# Fitting a minibinder to a recombinase helix

How can a small protein cover a mostly greasy stretch of helix that has acidic side chains toward one end and a loop near the other? Nonpolar surfaces need a match in shape, while polar groups need partners to replace any water they give up. This site, on a recombinase family protein from Pseudomonadota, poses both problems.

The target sequence, possibly a single domain of the protein: MAIFGYGRVSTAQQDTENQRLELEQAGWTFDFWFTDVVSGKTPAMQRKAFSELLGKIRDDETLVVAKLDRLGRDAIDVLQTVRVLSDRGIRVIIHQLGNTDLTSAVGKLLLSMLAAVAEMERDLLIERTQAGLTRAKAEGRKLG

The starting binder, 78 residues long, meets it with two helices: QRSPSERQIRILASALRELMAILRMGDRLEERAEESGDDEEARRVRRLGRLLRRLARNVDRRIERKLEEIDEEEEEEQ

This is the structural model for those sequences.
């Protein structure tokens, strides 16, 4: 069963090698290593190397990342990404959290945290949208 | 009838209560891991706890800023 590593940096080169080295010094050996040079604001599923990784990784294989933020631009994106990986039977390890496996009891608490933050973000977006529509209506603006 | 700022404060407060509940579950999990001698699991819970506390503080600061916005809006209306 293969072990995949994934890194993301905003600028070319040095930070990617540091991420891999950090994980290797912690004892990980990677069968495949994928890297994106993109802004952290880019949704995970739009990242070229991450998409290639998803096409290659199979059930019961393991994905290791240095930090949670490698898996998405925000809590909503990270939660969606982790759910896709979990639904495929892929193990996800977060090194920053002591090599937390997202199927463990600690992993379940992390998923609860992501769900709470994602719900908050969705509710705030809905509220801002409704406030904008209410103000436009009060100003007599036609909608449509 | 609630203003948009008051509704946003309610959303933030609900999230804060959920984060604090998760922290309590983490405290119990840490305690059980220590009792069973699973030191690595206890360390993982503590690391998650630090992340959760940072997030909770951020949410609390957002509530404070929204309360300040309401006070400023009321002053401008007078």
């Amino acid at each position: 069963m293969a072990i995949f590593g994934y890194g993301r940096v905003s600028t070319a080169q040095q930070d990617t090698e540091n991420q891999r080295l950090e994980l290797e010094q912690a004892g990980w050996t990677f069968d495949f290593w994928f890297t994106d040079v993109v802004s952290g604001k880019t949704p995970a599923m739009q990242r070229k190397a991450f998409s290639e990784l998803l096409g290659k990784i199979r059930d019961d294989e393991t994905l290791v990342v240095a930090k949670l933020d490698r898996l998405g631009r925000d809590a909503i994106d990270v939660l969606q990404t982790v759910r896709v990986l979990s639904d495929r039977g892929i193990r996800v390890i977060i090194h920053q959290l002591g090599n937390t496996d997202l199927t463990s009891a600690v992993g379940k608490l992390l998923l609860s945290m992501l769900a709470a933050v994602a719900e908050m973000e969705r509710d705030l977006l809905i509220e801002r949208t409704q406030a904008g529509l209410t103000r436009a209506k009060a100003e007599g603006r036609k909608l449509g | 009838q609630r203003s948009p700022s008051e509704r946003q404060i309610r959303i933030l407060a609900s999230a804060l209560r959920e984060l604090m509940a998760i922290l309590r579950m983490g405290d119990r999990l840490e305690e059980r891991a220590e009792e069973s001698g699973d030191d690595e699991e206890a360390r993982r819970v503590r690391r998650l706890g630090r992340l959760l506390r940072r997030l909770a503080r951020n949410v609390d600061r957002r509530i404070e800023r929204k309360l300040e916005e309401i006070d400023e809006e009321e002053e401008e209306e007078q």

All structures and binding changes described here come from computation, and none is measured. Each design makes edits to the template, meaning the best binder so far. Target residues are always labelled as such, and all others belong to the binder.

## 1. Pro4→Lys and Ala15→Val

What happens when the first helix takes Pro4→Lys and Ala15→Val?

Result: The pair is predicted to weaken binding greatly. In the template, Pro4 rests on target Ala131 and Ala15 on target Met120, but the edited binder cannot be placed reliably. Branched valine may crowd a spot that suits alanine's small methyl group.

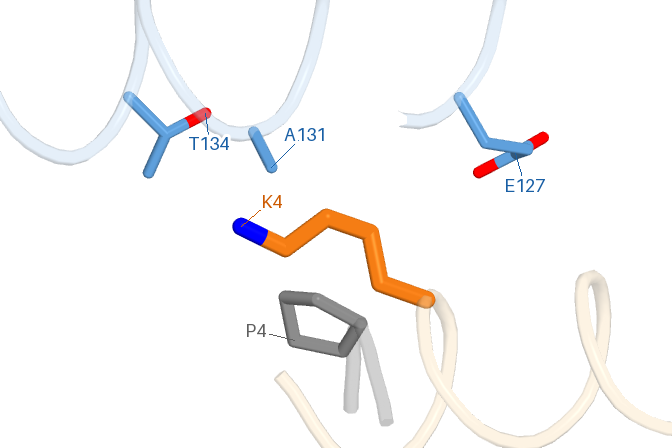
Pro4→Lys near target Glu127, Ala131 and Thr134, with the old side chain gray, the new one orange and target residues blue. These views use one predicted model apiece and draw its polar contacts as dashes; the text counts only contacts that most of the models share.

## 2. Ser3→Pro and Leu55→Ile

How does the binder fare with Ser3→Pro in the first helix and Leu55→Ile in the second?

Result: These edits are computed to be highly unfavorable. Ser3 has no lasting target contact, whereas Leu55 lies against target Met113. The new interface is uncertain. Isoleucine branches closer to the backbone and may fit the methionine poorly, or proline may alter the start of the helix.

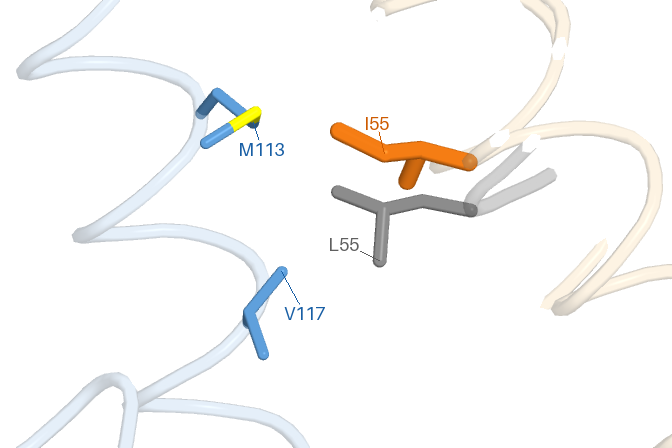
Leu55→Ile, overlaid on the template's pose, beside target Met113 and Val117.

## 3. Glu41→Trp and Leu48→Gln

What if the second helix gains an aromatic ring through Glu41→Trp and an amide through Leu48→Gln?

Result: This is expected to hurt binding badly. Glu41 originally touches target Val106, and Leu48 nestles among target Val106, Leu109 and Leu110. No dependable complex emerges after the edits. A plausible cause is the cost of burying a polar amide among hydrocarbons.

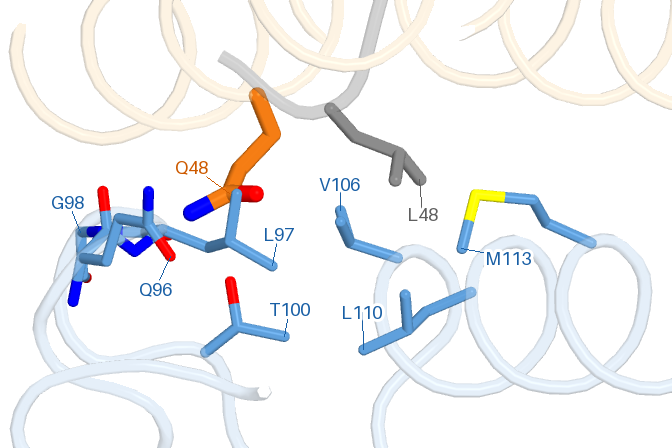
Leu48→Gln on the template's pose, with target Gln96, Leu97, Gly98, Thr100, Val106, Leu110 and Met113.

## 4. Glu18→Gly and Val45→Ala

What comes of trimming a side chain on each helix, with Glu18→Gly and Val45→Ala?

Result: Binding is predicted to weaken sharply. Glu18 lies on target Ala116, near the like charge of target Glu119, while Val45 only grazes target Val106. The new contacts are unclear. Glycine would relieve any repulsion, but lost packing and a floppier helix may cost more.

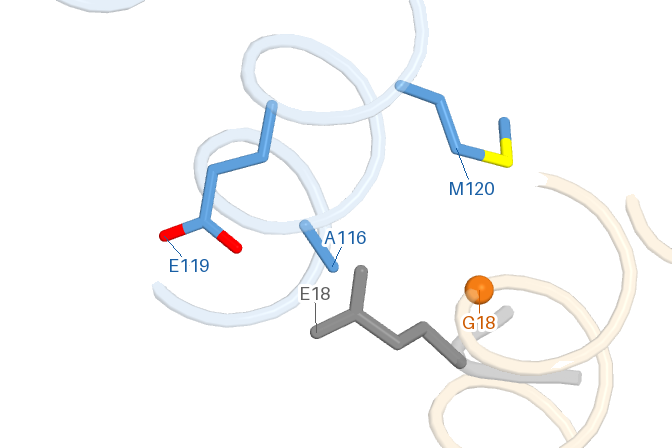
Glu18→Gly beside target Ala116, Glu119 and Met120.

## 5. Arg44→Tyr and Arg47→Leu

Do Arg44→Tyr and Arg47→Leu, facing the target's loop, help or hurt?

Result: They are expected to hurt binding severely. Arg44 hydrogen-bonds to the backbone of target Gly98 and touches target Thr100 and Val106, while Arg47 lies along target Leu97 and Gly98. The edited binder finds no convincing position. Perhaps a rigid tyrosine ring cannot reproduce the backbone bond, though neither edit is tested alone.

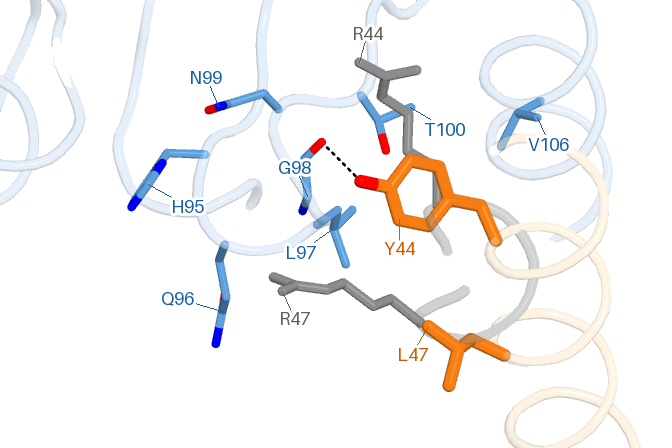
Arg44→Tyr and Arg47→Leu with target His95 through Thr100 and Val106.

## 6. Arg7→Tyr and Leu52→Ser

How does the interface respond to Arg7→Tyr and Leu52→Ser, one on each helix?

Result: The combination is computed to be strongly unfavorable. Arg7 forms a salt bridge with target Glu127, and Leu52 presses on target Met113. Tyrosine lacks the positive charge and serine the nonpolar bulk, so either loss could explain why no reliable arrangement remains.

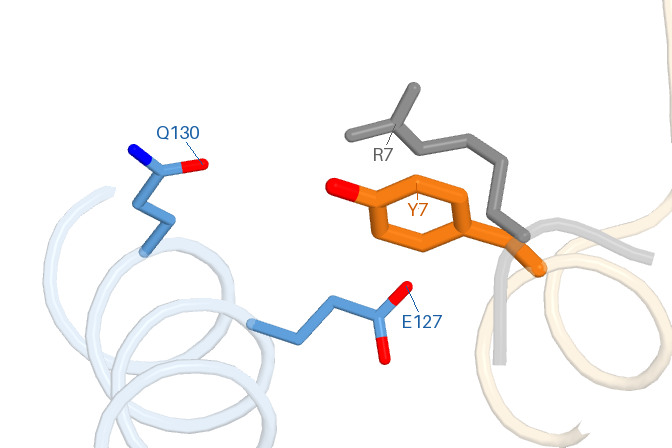
Arg7→Tyr near target Glu127 and Gln130.

## 7. Leu19→Val and Leu48→Glu

What follows when Leu19→Val shortens one leucine and Leu48→Glu replaces another with an acid?

Result: A large weakening of binding is predicted. Leu19 only brushes target Met113, Ala116 and Val117, whereas Leu48 sits against target Val106, Leu109 and Leu110. The new geometry is unresolved. As with glutamine, a polar group at position 48 is the likely problem, now with a charge to strip of water.

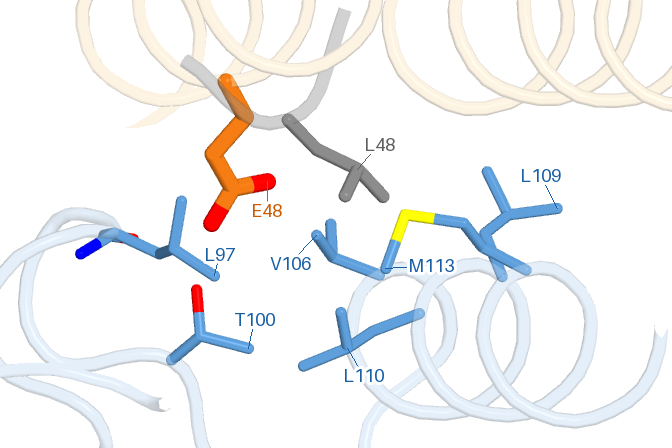
Leu48→Glu on the template's pose, among target Leu97, Thr100, Val106, Leu109, Leu110 and Met113.

## 8. Glu41→Asp and Arg47→Ala

What do the shorter side chains of Glu41→Asp and Arg47→Ala do on the second helix?

Result: They are expected to hurt binding considerably. The original residues reach target Val106 from position 41 and target Leu97 and Gly98 from position 47. Shorter replacements might leave this edge uncovered, but without a trustworthy new structure, the contacts do not settle the cause.

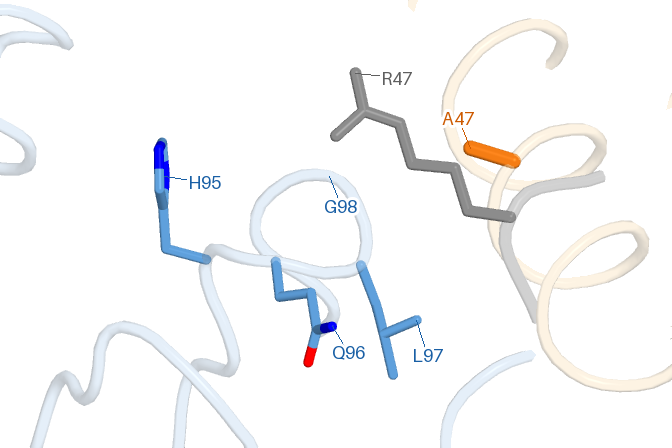
Arg47→Ala, superimposed on the template's pose, beside target His95, Gln96, Leu97 and Gly98.

## 9. Pro4→His and Arg44→Gln

What happens with Pro4→His and Arg44→Gln, at opposite ends of the interface?

Result: The pair is predicted to strengthen binding, and this design becomes the template. His4 keeps proline's contact with target Ala131 and adds packing and a hydrogen bond to target Glu127. Gln44 preserves the bond to the backbone of target Gly98 and adds one to that of target Asn99. It still touches target Val106 but leaves target Thr100, and Glu41 loses its contact with target Val106.

Histidine's ring can donate a hydrogen bond to a carboxylate, and glutamine's amide pairs readily with backbone groups. Better polar pairing at either end could therefore account for the gain.

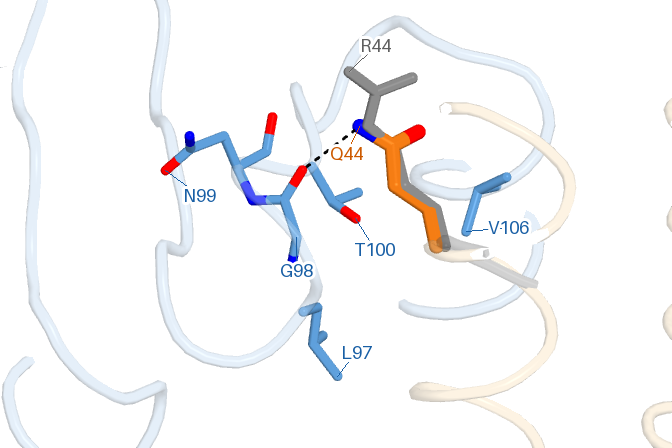
Arg44→Gln with target Leu97, Gly98, Asn99, Thr100 and Val106.

## 10. Gly26→Val and Ser36→Glu

How does the first helix take the larger side chains of Gly26→Val and Ser36→Glu?

Result: The change is computed to be very unfavorable. Gly26 just reaches target Leu109, and Ser36 has no consistent target partner. The binder's placement becomes uncertain. Such sparse contacts explain little, although glycine may permit a close approach that valine blocks.

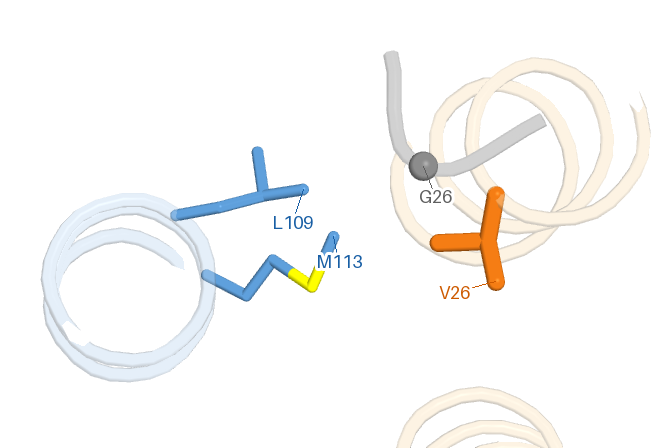
Gly26→Val beside target Leu109 and Met113.

## 11. His4→Lys and Leu52→Val

What is the effect of adding a charge with His4→Lys while reducing bulk with Leu52→Val?

Result: Predicted binding is essentially unchanged, so the template stays. Lys4 merely skims target Glu127, giving up histidine's hydrogen bond and its contact with target Ala131. Val52 meets target Met113 as leucine does. The histidine bond thus seems dispensable, and the tolerance of lysine here points toward Ala15→Val as the trouble in design 1.

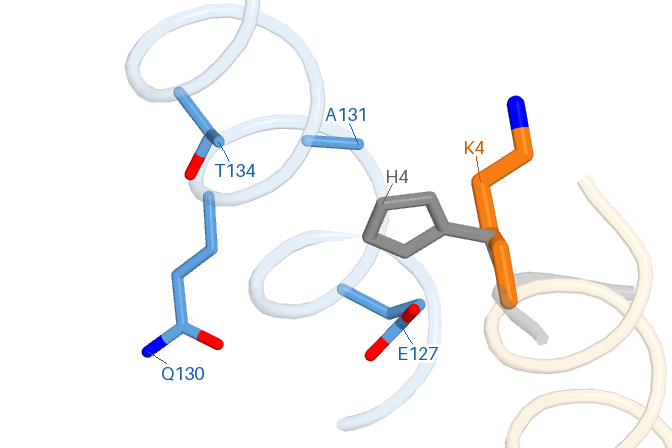
His4→Lys near target Glu127, Gln130, Ala131 and Thr134.

## 12. Arg7→Ser and Glu18→Met

What if the first helix sheds opposite charges through Arg7→Ser and Glu18→Met?

Result: Binding is predicted to weaken markedly. Serine cannot keep the salt bridge to target Glu127, while methionine could in principle cover target Ala116 without repelling target Glu119. No clear complex forms to confirm this. Together with design 6, the outcome suggests that the bridge matters, though Glu18 may have its own value.

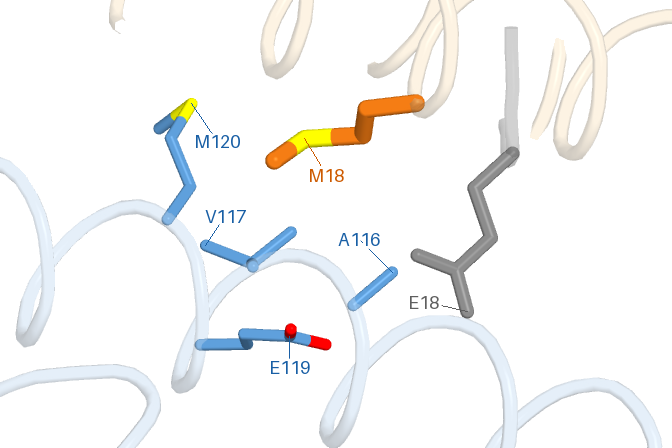
Glu18→Met on the template's pose, with target Ala116, Val117, Glu119 and Met120.

## 13. Ile11→Trp and Leu48→Trp

How do the large rings of Ile11→Trp and Leu48→Trp suit the site?

Result: They are computed to be deeply unfavorable. Ile11 fits against target Met120, Asp123 and Leu124, and Leu48 against the patch around target Leu110. The edited binder has no well-defined position. Tryptophan is largely nonpolar, so excess size at one or both positions is the likelier explanation.

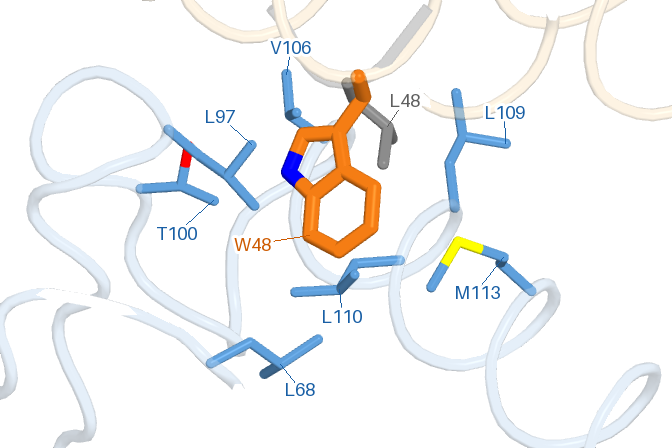
Leu48→Trp on the template's pose, amid target Leu68, Leu97, Thr100, Val106, Leu109, Leu110 and Met113.

## 14. Ile11→Asp and Leu12→Tyr

What do the neighboring edits Ile11→Asp and Leu12→Tyr bring to the first helix?

Result: They are expected to hurt binding greatly. Both original residues lean on target Met120, and their replacements cannot be located with confidence. Aspartate removes nonpolar surface and would put a negative charge near target Asp123, a probable penalty whatever tyrosine contributes.

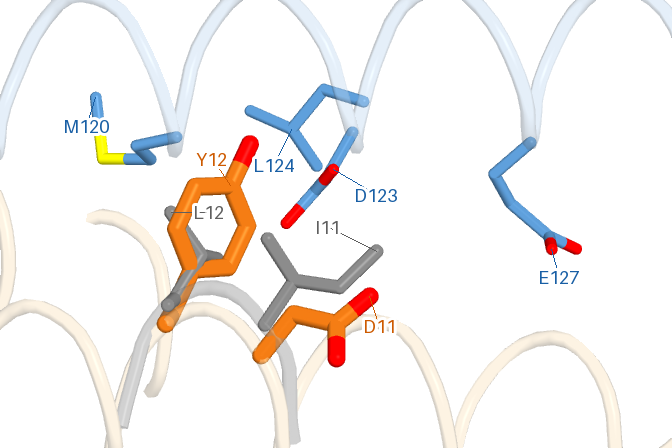
Ile11→Asp and Leu12→Tyr, overlaid on the template's pose, with target Met120, Asp123, Leu124 and Glu127.

## 15. Leu12→Phe and Leu55→Glu

How do the target's methionines receive Leu12→Phe and Leu55→Glu?

Result: The edits are predicted to weaken binding substantially. Leu12 covers target Met120 and Leu55 covers target Met113, and no credible interface appears once both are replaced. Glutamate probably suits this oily surface poorly, and phenylalanine may also be too bulky.

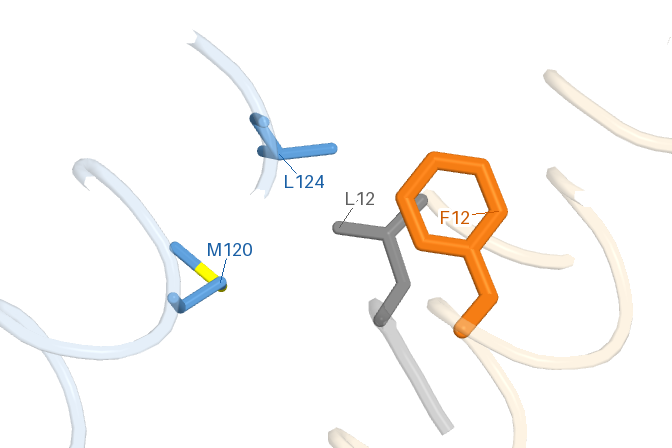
Leu12→Phe on the template's pose, beside target Met120 and Leu124.

## 16. Val45→Ala and Arg47→Leu

What happens when Val45→Ala and Arg47→Leu, each seen earlier with another partner, meet on the second helix?

Result: Together they are computed to be favorable, and this design becomes the template. Ala45 keeps valine's faint contact with target Val106 but no longer brushes target Leu109. Leu47 stays on target Leu97, giving up the contact with target Gly98 and the hydrogen bond that arginine makes to the backbone of target Gln96 in the outgoing template. Nearby, Gln44 gains contact with target Thr100.

Leucine against leucine is a natural nonpolar match, and alanine favors helices more than valine does, so either edit may contribute. In hindsight, Glu18→Gly and Arg44→Tyr look like the costly edits in designs 4 and 5, although the template there is different.

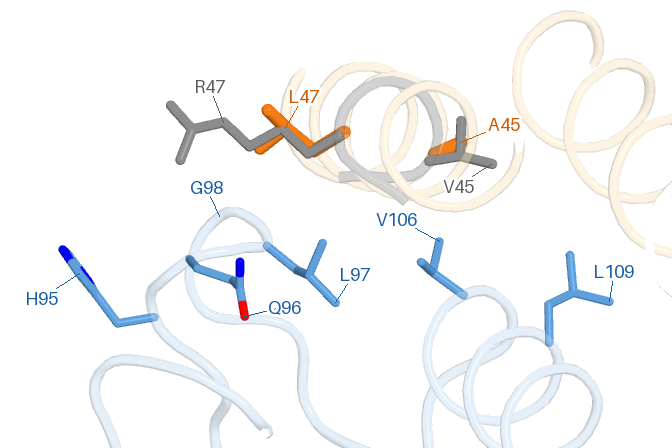
Arg47→Leu and Val45→Ala with target His95, Gln96, Leu97, Gly98, Val106 and Leu109.

## 17. Ile22→Val and Asp27→Gln

Where do Ile22→Val and Asp27→Gln, both in the first helix, leave the binder?

Result: The pair is computed to be roughly neutral and is not carried forward. Val22 retains isoleucine's contacts with target Leu109 and Ser112, while position 27 has no stable target contact before or after. A slightly smaller branched side chain appears sufficient at position 22.

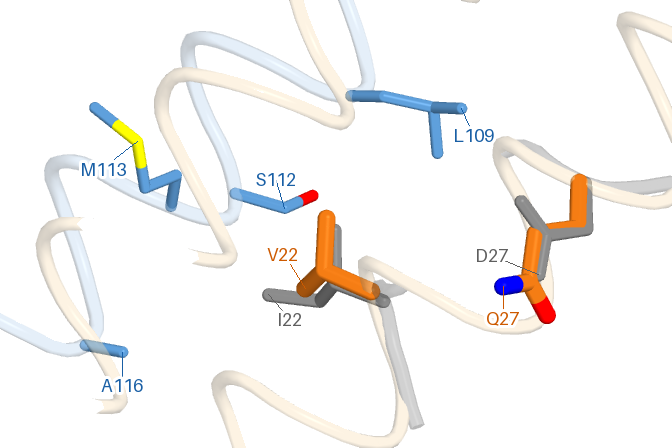
Ile22→Val and Asp27→Gln with target Leu109, Ser112, Met113 and Ala116.

## 18. Arg10→Gly and Val59→Ile

What comes of removing a side chain with Arg10→Gly and lengthening another with Val59→Ile?

Result: They are expected neither to help nor to hurt binding appreciably, and the template stands. Position 10 has no regular target partner in either form. Ile59 settles against target Met120, which valine only grazes, while His4 gains contact with target Gln130 and Leu19 with target Met113. The contacts do not explain why this extra packing brings no predicted gain.

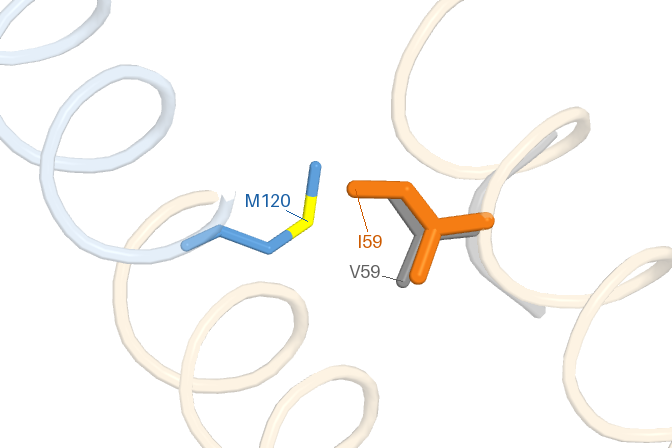
Val59→Ile beside target Met120.

## What this target wants from a binder

The best binder overall is design 16, which carries Pro4→His, Arg44→Gln, Val45→Ala and Arg47→Leu. Together these edits are predicted to strengthen binding greatly over the start, and the interface is modelled with confidence.

Its sequence: QRSHSERQIRILASALRELMAILRMGDRLEERAEESGDDEEARQARLLGRLLRRLARNVDRRIERKLEEIDEEEEEEQ

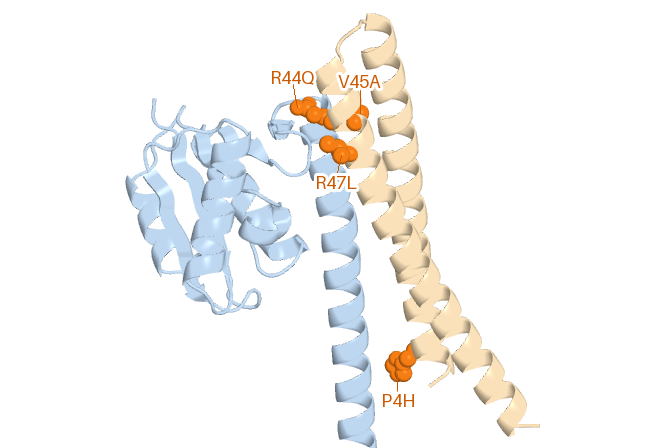
The final complex, with the target pale blue, the binder pale orange and side chains that differ from the start as orange spheres.

The predictions favor a nonpolar core of moderately sized side chains. Leu48 meets target Val106, Leu109 and Leu110, while Leu51, Leu52 and Leu55 gather around target Met113. On the first helix, Ile11, Leu12 and Ala15 cover target Met120, and Ile22, Met25 and Leu29 extend the strip across target Leu109 and Val106. Valine appears acceptable at positions 22 and 52.

At the edges, the predictions favor matched partners. Arg7 offers a positive charge to target Glu127, with histidine or lysine nearby at position 4. At the loop, Gln44 hydrogen-bonds to the backbone of target Gly98, accompanied by a small Ala45 and by Leu47 against target Leu97.

Because the edits come in pairs, the cautions about single positions are inferences. The predictions disfavor designs with polar or charged residues at positions 11, 48, 52 or 55, aromatic rings at 11, 12, 44 or 48, or no positive charge at 7. They also argue against glycine at 18, isoleucine at 55, and valine in place of the small residues at 15 and 26.